# Mutating an antibody Fv against CheW

The target was the bacterial chemotaxis protein CheW: MSNAQKVNESFILFELGKTSYGIPSRLVQQMEMLENVTPVPNAPHFVEGITLSRGQVIPLINLRKCFGFEKISHDMKTRLIVVNVNGRTVGFIVDTAREFVMIQSDTIQPPPEQIVGLSGQYLEGIAMLNERLVLLLNIEEVIKVETFTQK

The starting Fv, numbered sequentially along each chain, was: VH: EVQLLESGGGLVQPGGSLRLSCAASGFTIDRYRMSWVRQAPGKGLEWVSSIFGVVGFIYYADSVKGRFTISRDNSKNTLYLQMNSLRAEDTAVYYCARGPKTGGGKKSGEPVWGQGTTVTVSS VL: QAVLTQPASLSASPGASASLTCTLRSGFSVGNYYIYWYQQKPGSPPQYLLRYKSDSLKQQGSGVPSRFSGSKDASANAGILLISGLQSEDEADYYCMILQINSTVFGGGTKLTVL

Here is the predicted structure of the unmutated complex.
């Protein structure tokens, strides 16, 4: 490849269970502290409920529960990441969220075919940021209606 | 004190199997990039396999894919290498190595190597 | 596939300096990686010396003298290990290494002779 194009994309990093994950910043509307959750009866177990944010009613997905991690109580570090993908607005509840980072596309690898505890369909890729492992989420797969109905 | 102690090496015939162990102390192995690296007599260092991340991402060198299996037991803080279908070119000293932290905490300690365990594959 | 190339041997006099190079194959930028350096003496496992990505992202190994230092030559796409004030105990094999997600890449090693 005589003139490799390096495409940098900005990501929001967040953590679940001491593992770092990334969401493309272009999909993130805002990040907030988690407040005012209204439970929804008969929702899937990974749906915490809804909240009102900037005049919108937003469904809240607990990513620990979605990925099958041990649940934890929410605390001062808990964050809500509001994303918009294909006209759908959804809030993700995460352990903490901190920063925007740039990740060069040539440092992103496809996820391995076999991943224990997390389906490869939820990962778009993996990257290293100063030797830290970052799991890049396929947000479209996470928010599909089929995803909400699976376990 | 951070230590890595390999064991399980020995003499084996071609086509045979061995299982190497690496007992770790002074740190928790699932937080680090853990690797096996080998060195054939009179040769340089050759990466064999790594496991890292809490989920357990696993990669192998092409020369060992399909024959070797890396694993870890976090409750025993021990890294393993199952070696099957051994060949003469697998003869080497096998080192267990701790690389950088892959998640959690701020500081990534320095790399640590064990003393190695010798595998000899000979008729 | 990333490849690190080191000269097979290098000689230098006691008290002089030695500059050991570690060249990364074109298609990969040395600026993206920590370059790790290891010293190995006969019969012993490799010993970590230092790692260098930039002046603000580097680490000296515990107990490694400050006369060992890392740098990069971006125009040559290479990492450099500088050993100043050479001593007879610096005679050893030196390996460079980078970490990729799906592999670890070692250079072929440089045998340093102190004459």
């Amino acid at each position: 490849m005589s003139n490799a194009q390096k495409v940098n994309e900005s990501f929001i990093l967040f953590e679940l269970g001491k593992t770092s994950y990334g969401i493309p910043s272009r999909l993130v509307q805002q990040m907030e502290m988690l407040e005012n959750v209204t439970p929804v009866p008969n929702a899937p177990h990974f749906v915490e409920g809804i909240t009102l944010s900037r005049g919108q009613v937003i469904p809240l997905i607990n990513l620990r529960k979605c990925f099958g991690f041990e649940k934890i109580s929410h605390d001062m570090k808990t964050r809500l990441i509001v994303v918009n993908v294909n006209g759908r607005t959804v809030g993700f509840i995460v352990d903490t969220a901190r920063e925007f980072v740039m990740i060069q596309s040539d440092t992103i690898q496809p996820p391995p075919e076999q991943i224990v505890g997390l389906s490869g369909q939820y990962l778009e890729g993996i990257a290293m940021l100063n030797e830290r492992l970052v799991l890049l989420l396929n947000i479209e797969e996470v928010i599909k209606v089929e995803t909400f109905t699976q376990k | 004190e951070v230590q890595l102690l390999e064991s399980g090496g020995g003499l084996v015939q071609p086509g045979g199997s061995l299982r190497l162990s690496c007992a770790a102390s002074g740190f928790t192995i699932d937080r680090y990039r853990m690797s096996w690296v080998r060195q054939a007599p009179g040769k340089g260092l050759e990466w064999v396999s790594s496991i890292f991340g809490v989920v357990g991402f696993i990669y192998y060198a092409d020369s060992v894919k399909g024959r070797f299996t890396i694993s870890r037991d976090n409750s025993k803080n021990t890294l393993y290498l199952q070696m099957n279908s051994l060949r003469a070119e697998d003869t080497a000293v096998y080192y267990c190595a701790r690389g950088p932290k892959t998640g959690g905490g701020k500081k990534s300690g320095e790399p640590v190597w064990g003393q190695g365990t010798t595998v000899t594959v000979s008729s | 596939q990333a490849v690190l190339t080191q000269p097979a041997s290098l000689s230098a006099s006691p008290g002089a300096s030695a500059s050991l190079t570690c060249t990364l194959r074109s298609g990969f930028s040395v600026g993206n990686y920590y370059i790790y350096w290891y010293q190995q003496k006969p019969g012993s496992p490799p010993q970590y010396l230092l790692r260098y990505k930039s002046d603000s992202l580097k680490q000296q190994g515990s107990g490694v003298p400050s006369r060992f230092s890392g740098s990069k030559d971006a125009s040559a796409n290479a990492g450099i290990l500088l050993i100043s004030g050479l001593q007879s105990e610096d005679e050893a094999d030196y390996y460079c290494m980078i970490l990729q997600i799906n592999s670890t890449v070692f250079g072929g090693g440089t045998k340093l002779t102190v004459l």

All structures and binding effects here were predicted from computer models of the interface, and none was measured.

## 1. VH Lys101 to Pro, VL Ile101 to Asn

In this binder, VH Lys101 to Pro with VL Ile101 to Asn reduced predicted binding. The lysine had only grazed the target, whereas the isoleucine, in CDR-L3, had packed against CheW Gln109, Ile126, Ala127 and Met128. The candidate could not be placed reliably, so either a polar group on that largely nonpolar patch or a proline constraining CDR-H3 could have been responsible. The start remained the working design.

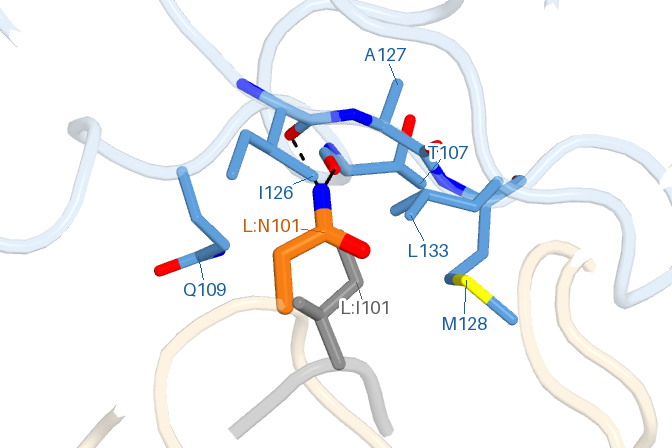
VL Ile101 to Asn is shown near CheW Gln109, Ile126, Ala127 and Met128, with the old side chain gray, the new one orange and target residues blue. Here and below, any dashes link polar atoms that lie close in one sampled model; some don't hold up in repeat predictions, and the text doesn't count them.

## 2. VL Ile101 to Ser

Predicted affinity for the VL Ile101 to Ser candidate went down, and it was set aside. Again there was no dependable pose, but this time the position was tested alone. Serine was probably too small and polar to cover the patch around CheW Ile126 and Met128.

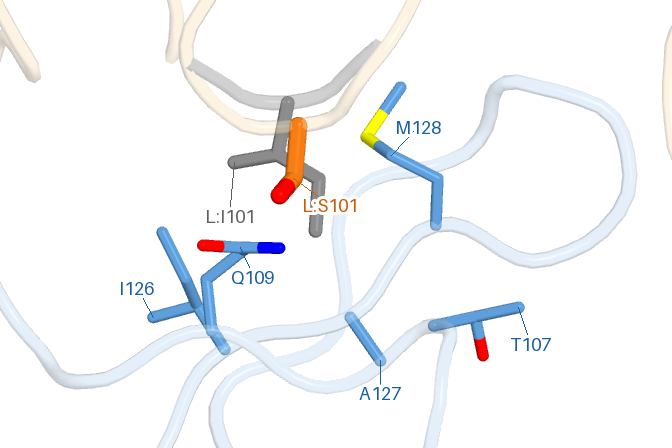
VL Ile101 to Ser is laid onto the earlier pose beside CheW Gln109, Ile126 and Met128.

## 3. VH Arg31 to Glu, VL Tyr34 to Phe

With VH Arg31 to Glu and VL Tyr34 to Phe, what happened to modelled binding was that it rose. The CDR-H1 arginine had made no stable contact, while glutamate formed a salt bridge with CheW Lys18, which also picked up VH Asp30 and Val54. In CDR-L1, phenylalanine kept the packing on CheW Glu131 and extended it to Asn130. Complementing the lysine's charge was a plausible explanation, though neither mutation was isolated. Both entered the working design.

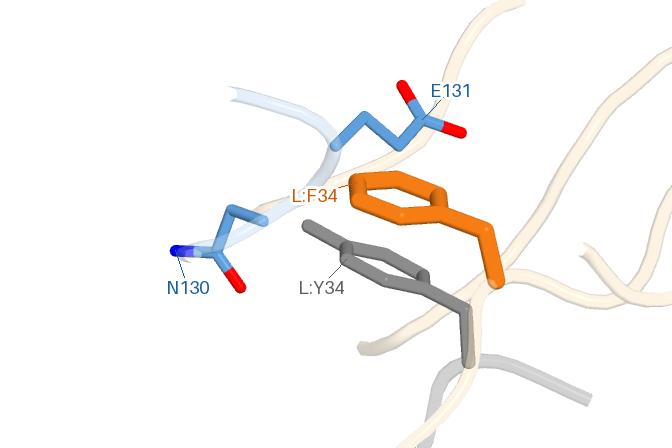
VL Tyr34 to Phe is shown beside CheW Asn130 and Glu131.

## 4. VH Glu31 to Arg, VH Arg33 to Leu, VL Leu57 to Gln

Together, VH Glu31 to Arg, VH Arg33 to Leu and VL Leu57 to Gln sharply reduced predicted binding, and were dropped. The first removed a salt-bridge partner of CheW Lys18, and the others replaced residues lying lightly against CheW Met128 and Asn130. No reliable pose emerged, and the loss could not be apportioned.

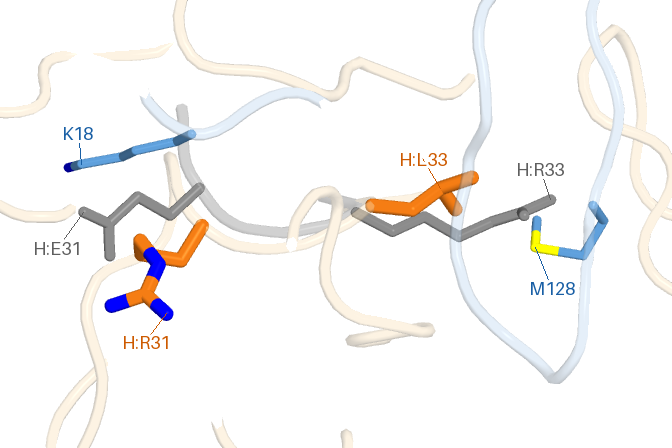
VH Glu31 to Arg and Arg33 to Leu are shown with CheW Lys18 and Met128.

## 5. VH Glu31 to Asp, Arg33 to Lys, Phe52 to Leu

Predicted affinity went up for the candidate carrying VH Glu31 to Asp, Arg33 to Lys and Phe52 to Leu. Aspartate preserved the bridge to CheW Lys18, lysine made no lasting contact, and leucine still packed on CheW Leu133. The new interactions lay further along CDR-H2, where VH Val55 and Ile58 formed backbone hydrogen bonds with CheW Gly117 and Gln114, respectively. The smaller leucine may have let the loop settle closer, but the gain belonged to the set, which was carried forward whole.

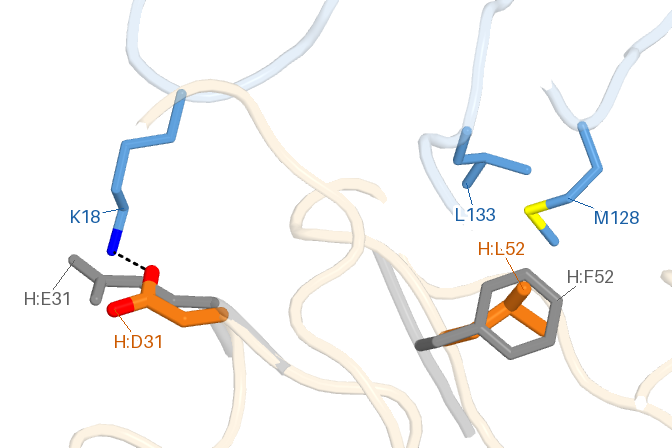
VH Glu31 to Asp and Phe52 to Leu are shown with CheW Lys18, Met128 and Leu133.

## 6. VH Gly56 to Val

What followed VH Gly56 to Val was a steep fall in computed binding. Valine kept the backbone hydrogen bond to CheW Val116 and even packed against that residue, but the flanking bonds to CheW Gly117 and Gln114 disappeared. A branched side chain probably restricted the loop conformation that glycine allowed. Glycine stayed.

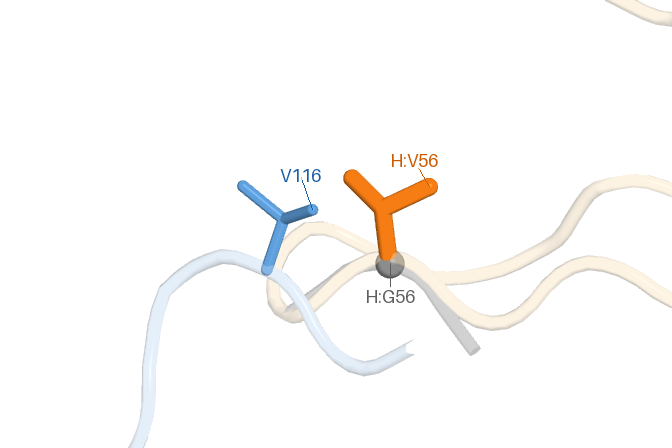
VH Gly56 to Val is shown next to CheW Val116.

## 7. VL Arg51 to Ser

In this Fv, VL Arg51 to Ser weakened predicted binding. Although a framework residue, the arginine had formed a salt bridge with CheW Glu131. Serine, short and uncharged, offered no consistent contact in its place, which likely explained the loss. Arginine was retained.

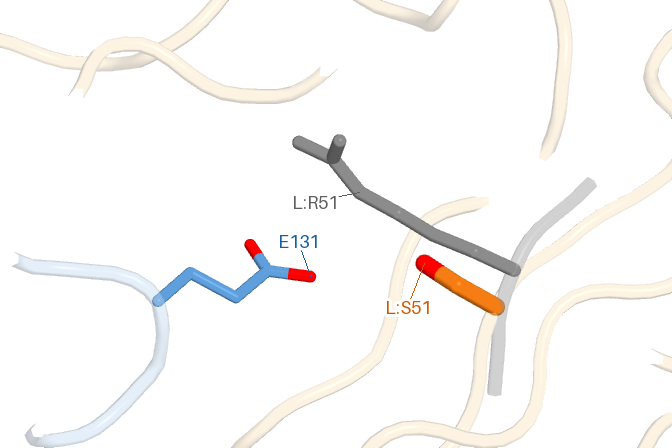
VL Arg51 to Ser is shown with CheW Glu131.

## 8. VH Gly53 to Ala, VL Lys53 to Val, VL Asn102 to Val

Predicted affinity for the combination of VH Gly53 to Ala, VL Lys53 to Val and VL Asn102 to Val fell far below that of the working design. The CDR-L2 lysine had hydrogen-bonded to CheW Asn130, which a valine side chain cannot do. The glycine and asparagine had merely brushed CheW Leu133 and Gln109. With the new pose uncertain, the cause remained open, and none was kept.

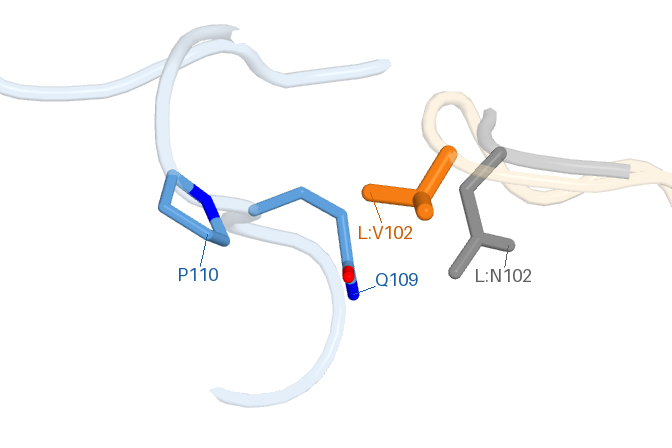
VL Asn102 to Val is shown near CheW Gln109 and Pro110.

## 9. VH Gly56 to Lys, VL Leu57 to Ile

With VH Gly56 to Lys and VL Leu57 to Ile, modelled binding dropped heavily, and the pair was discarded. The glycine had bonded to the backbone of CheW Val116, while the leucine had only skimmed CheW Asn130. The candidate had no trustworthy pose, but the earlier valine result made losing the glycine the likelier cause.

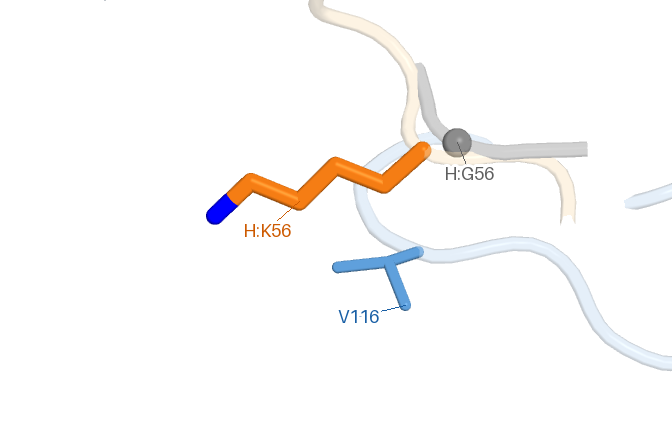
VH Gly56 to Lys is shown beside CheW Val116.

## 10. VH Asp31 to Glu, Gly103 to Asn

In this binder, VH Asp31 to Glu with VH Gly103 to Asn boosted predicted binding. Glutamate maintained the salt bridge to CheW Lys18, and the CDR-H3 asparagine packed against that lysine, which glycine had scarcely reached. VH Gly104 lost its backbone bond to the same residue. Side-chain packing may have outweighed that cost, although the mutations were not separated. Both joined the working design.

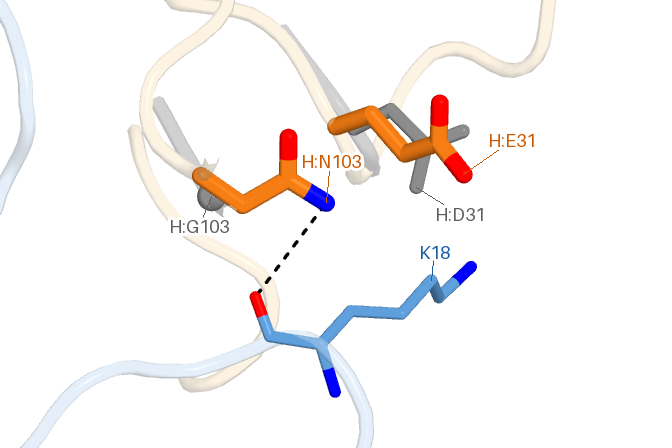
VH Asp31 to Glu and Gly103 to Asn are shown with CheW Lys18.

## 11. VH Asn103 to Ile, VL Ile101 to Trp

Predicted affinity for VH Asn103 to Ile with VL Ile101 to Trp went down. The new VH isoleucine still met CheW Lys18. Tryptophan gave up CheW Gln109, reached Arg132 and Leu133, and hydrogen-bonded to the Ala127 backbone. However, the Fv shifted, and despite some gains elsewhere, VH Glu31 and Val54 stopped packing on CheW Lys18 and VH Leu52 left CheW Leu133. The bulky ring may have made its contacts by displacing others. Neither mutation was kept.

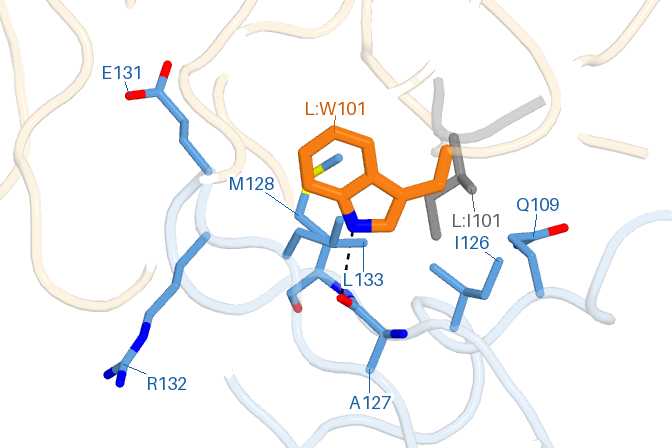
VL Ile101 to Trp is shown among CheW Gln109, Ile126, Ala127, Met128, Arg132 and Leu133.

## 12. VH Phe57 to Asp, VL Tyr36 to His

What came of VH Phe57 to Asp and VL Tyr36 to His was a large loss of computed binding. The CDR-H2 phenylalanine had lain against CheW Pro112, Ile115, Leu123, Ile126, Leu133 and Leu135. Aspartate retained only the proline contact, and the pose moved. Since histidine preserved tyrosine's hydrogen bond and packing with CheW Glu131, putting a charge on the hydrophobic surface was the more probable cause. The working design stood.

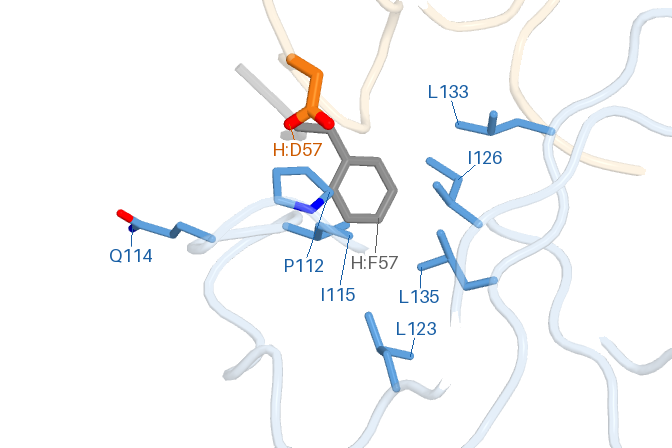
VH Phe57 to Asp is shown with CheW Pro112, Ile115, Leu123, Ile126, Leu133 and Leu135.

## 13. VH Lys33 to Arg

On its own, VH Lys33 to Arg strengthened predicted binding and was adopted. Lysine had made no persistent contact and arginine only just reached CheW Met128, so direct contact explained little. Elsewhere, VH Val55 gained packing on CheW Thr19 and a backbone bond to Val116, and VH Thr102 packed against CheW Leu133. Arginine may have acted by positioning the neighbouring loops.

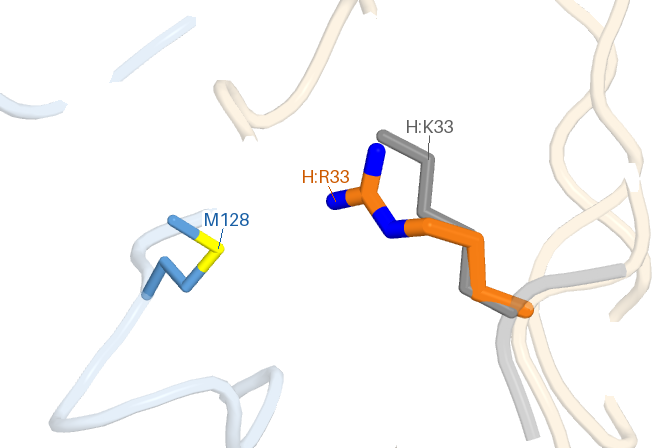
VH Lys33 to Arg is shown near CheW Met128.

## 14. VH Val55 to Leu, VH Gly104 to Phe, VL Gln100 to Thr

Predicted affinity declined for the candidate with VH Val55 to Leu, VH Gly104 to Phe and VL Gln100 to Thr. Leucine added packing on CheW Gly117 and Leu118 but lost the backbone bond to Gly117. Phenylalanine spread onto a surface including CheW Leu13, Leu129 and Val134, while threonine, like glutamine, hardly touched CheW Met128. The lost bond or strain in CDR-H3 might have offset the extra packing, but the contacts did not settle it. The candidate was set aside.

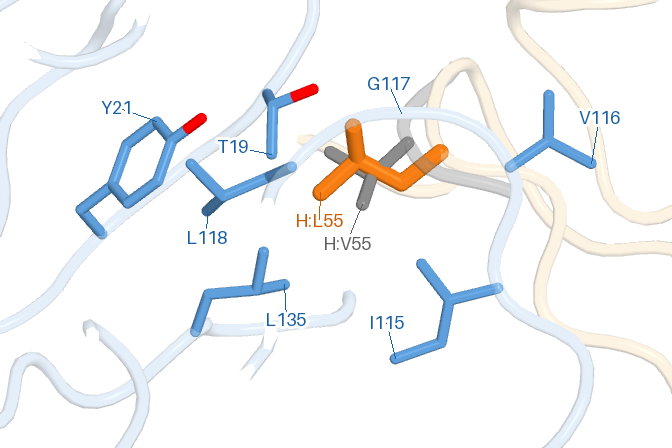
VH Val55 to Leu is shown with CheW Thr19, Val116, Gly117, Leu118 and Leu135.

## 15. VH Ile58 to Thr, VL Asn102 to Ile

With VH Ile58 to Thr and VL Asn102 to Ile, modelled binding fell a long way, and both were dropped. Threonine lost the packing and backbone bond with CheW Gln114, and VH Val55 lost its bonds to CheW Val116 and Gly117. New packing of VL Ile102 on CheW Gln109 and a bridge from VH Asp30 to CheW Lys18 apparently did not compensate.

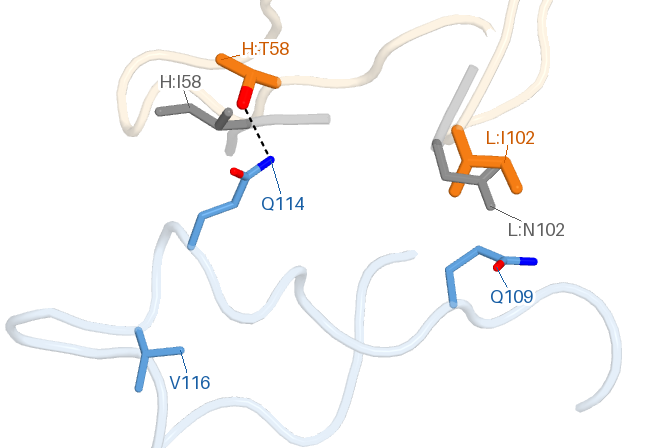
VH Ile58 to Thr and VL Asn102 to Ile are shown with CheW Gln109, Gln114 and Val116.

## 16. VH Ile58 to Thr

By itself, VH Ile58 to Thr reduced predicted binding and was not retained. Contact with CheW Gln114 vanished again, as did the backbone bonds of VH Val55, suggesting that isoleucine helped hold this whole stretch against the target. The loss was smaller than in the preceding pair, so VL Asn102 to Ile had probably added a cost there.

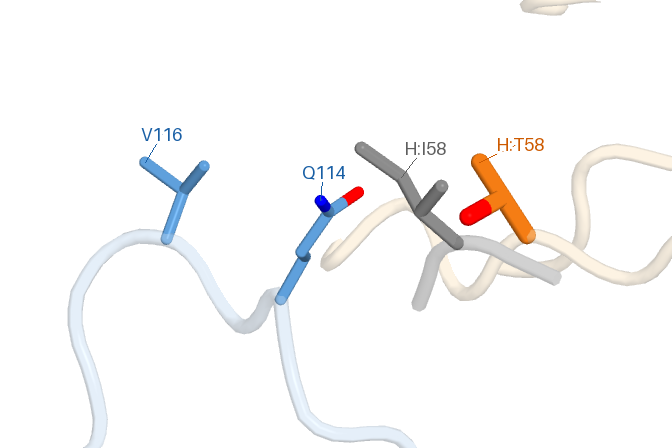
VH Ile58 to Thr is shown beside CheW Gln114 and Val116.

## The best design and what CheW wants from a binder

Candidate 13 was the best overall, with predicted binding far above the start. Its net mutations were VH Arg31 to Glu, Phe52 to Leu and Gly103 to Asn, and VL Tyr34 to Phe.

Its sequence was: VH: EVQLLESGGGLVQPGGSLRLSCAASGFTIDEYRMSWVRQAPGKGLEWVSSILGVVGFIYYADSVKGRFTISRDNSKNTLYLQMNSLRAEDTAVYYCARGPKTNGGKKSGEPVWGQGTTVTVSS VL: QAVLTQPASLSASPGASASLTCTLRSGFSVGNYFIYWYQQKPGSPPQYLLRYKSDSLKQQGSGVPSRFSGSKDASANAGILLISGLQSEDEADYYCMILQINSTVFGGGTKLTVL

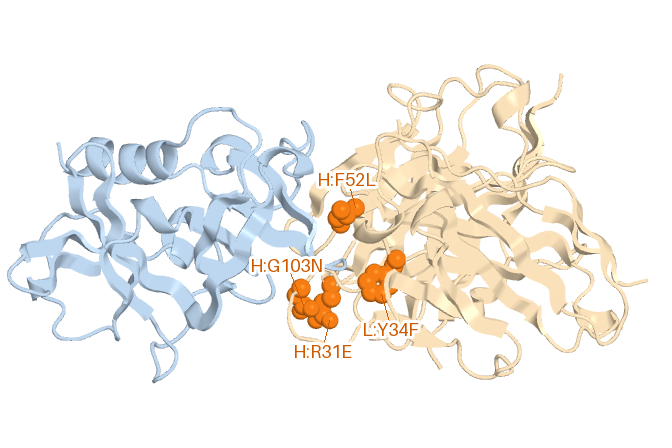
The final complex is shown with CheW pale blue, the Fv pale orange and side chains differing from the start as orange spheres.

The predictions favored hydrophobic side chains of fitting size on CheW's nonpolar surface: VH Phe57 against CheW Ile115, Ile126 and Leu135, VH Leu52 on CheW Leu133, and VL Ile101 over CheW Ile126 to Met128. They also favored backbone pairing between CDR-H2 and the CheW loop from Gln114 to Gly117, best preserved with VH Val55, Gly56 and Ile58.

Around that core, the preferred designs placed an acid at VH 31 opposite CheW Lys18, kept VL Arg51 for CheW Glu131, and met CheW Asn130 and Glu131 with VL Phe34, Tyr36 and Lys53. Arginine was preferred over lysine at VH 33 despite little direct contact.

The models argued against polar replacements for the hydrophobic anchors, a side chain at VH 56 and threonine at VH 58. Candidates with large aromatics at VL 101 or VH 104 also fared worse, suggesting that extra packing was worth little when existing contacts were given up for it.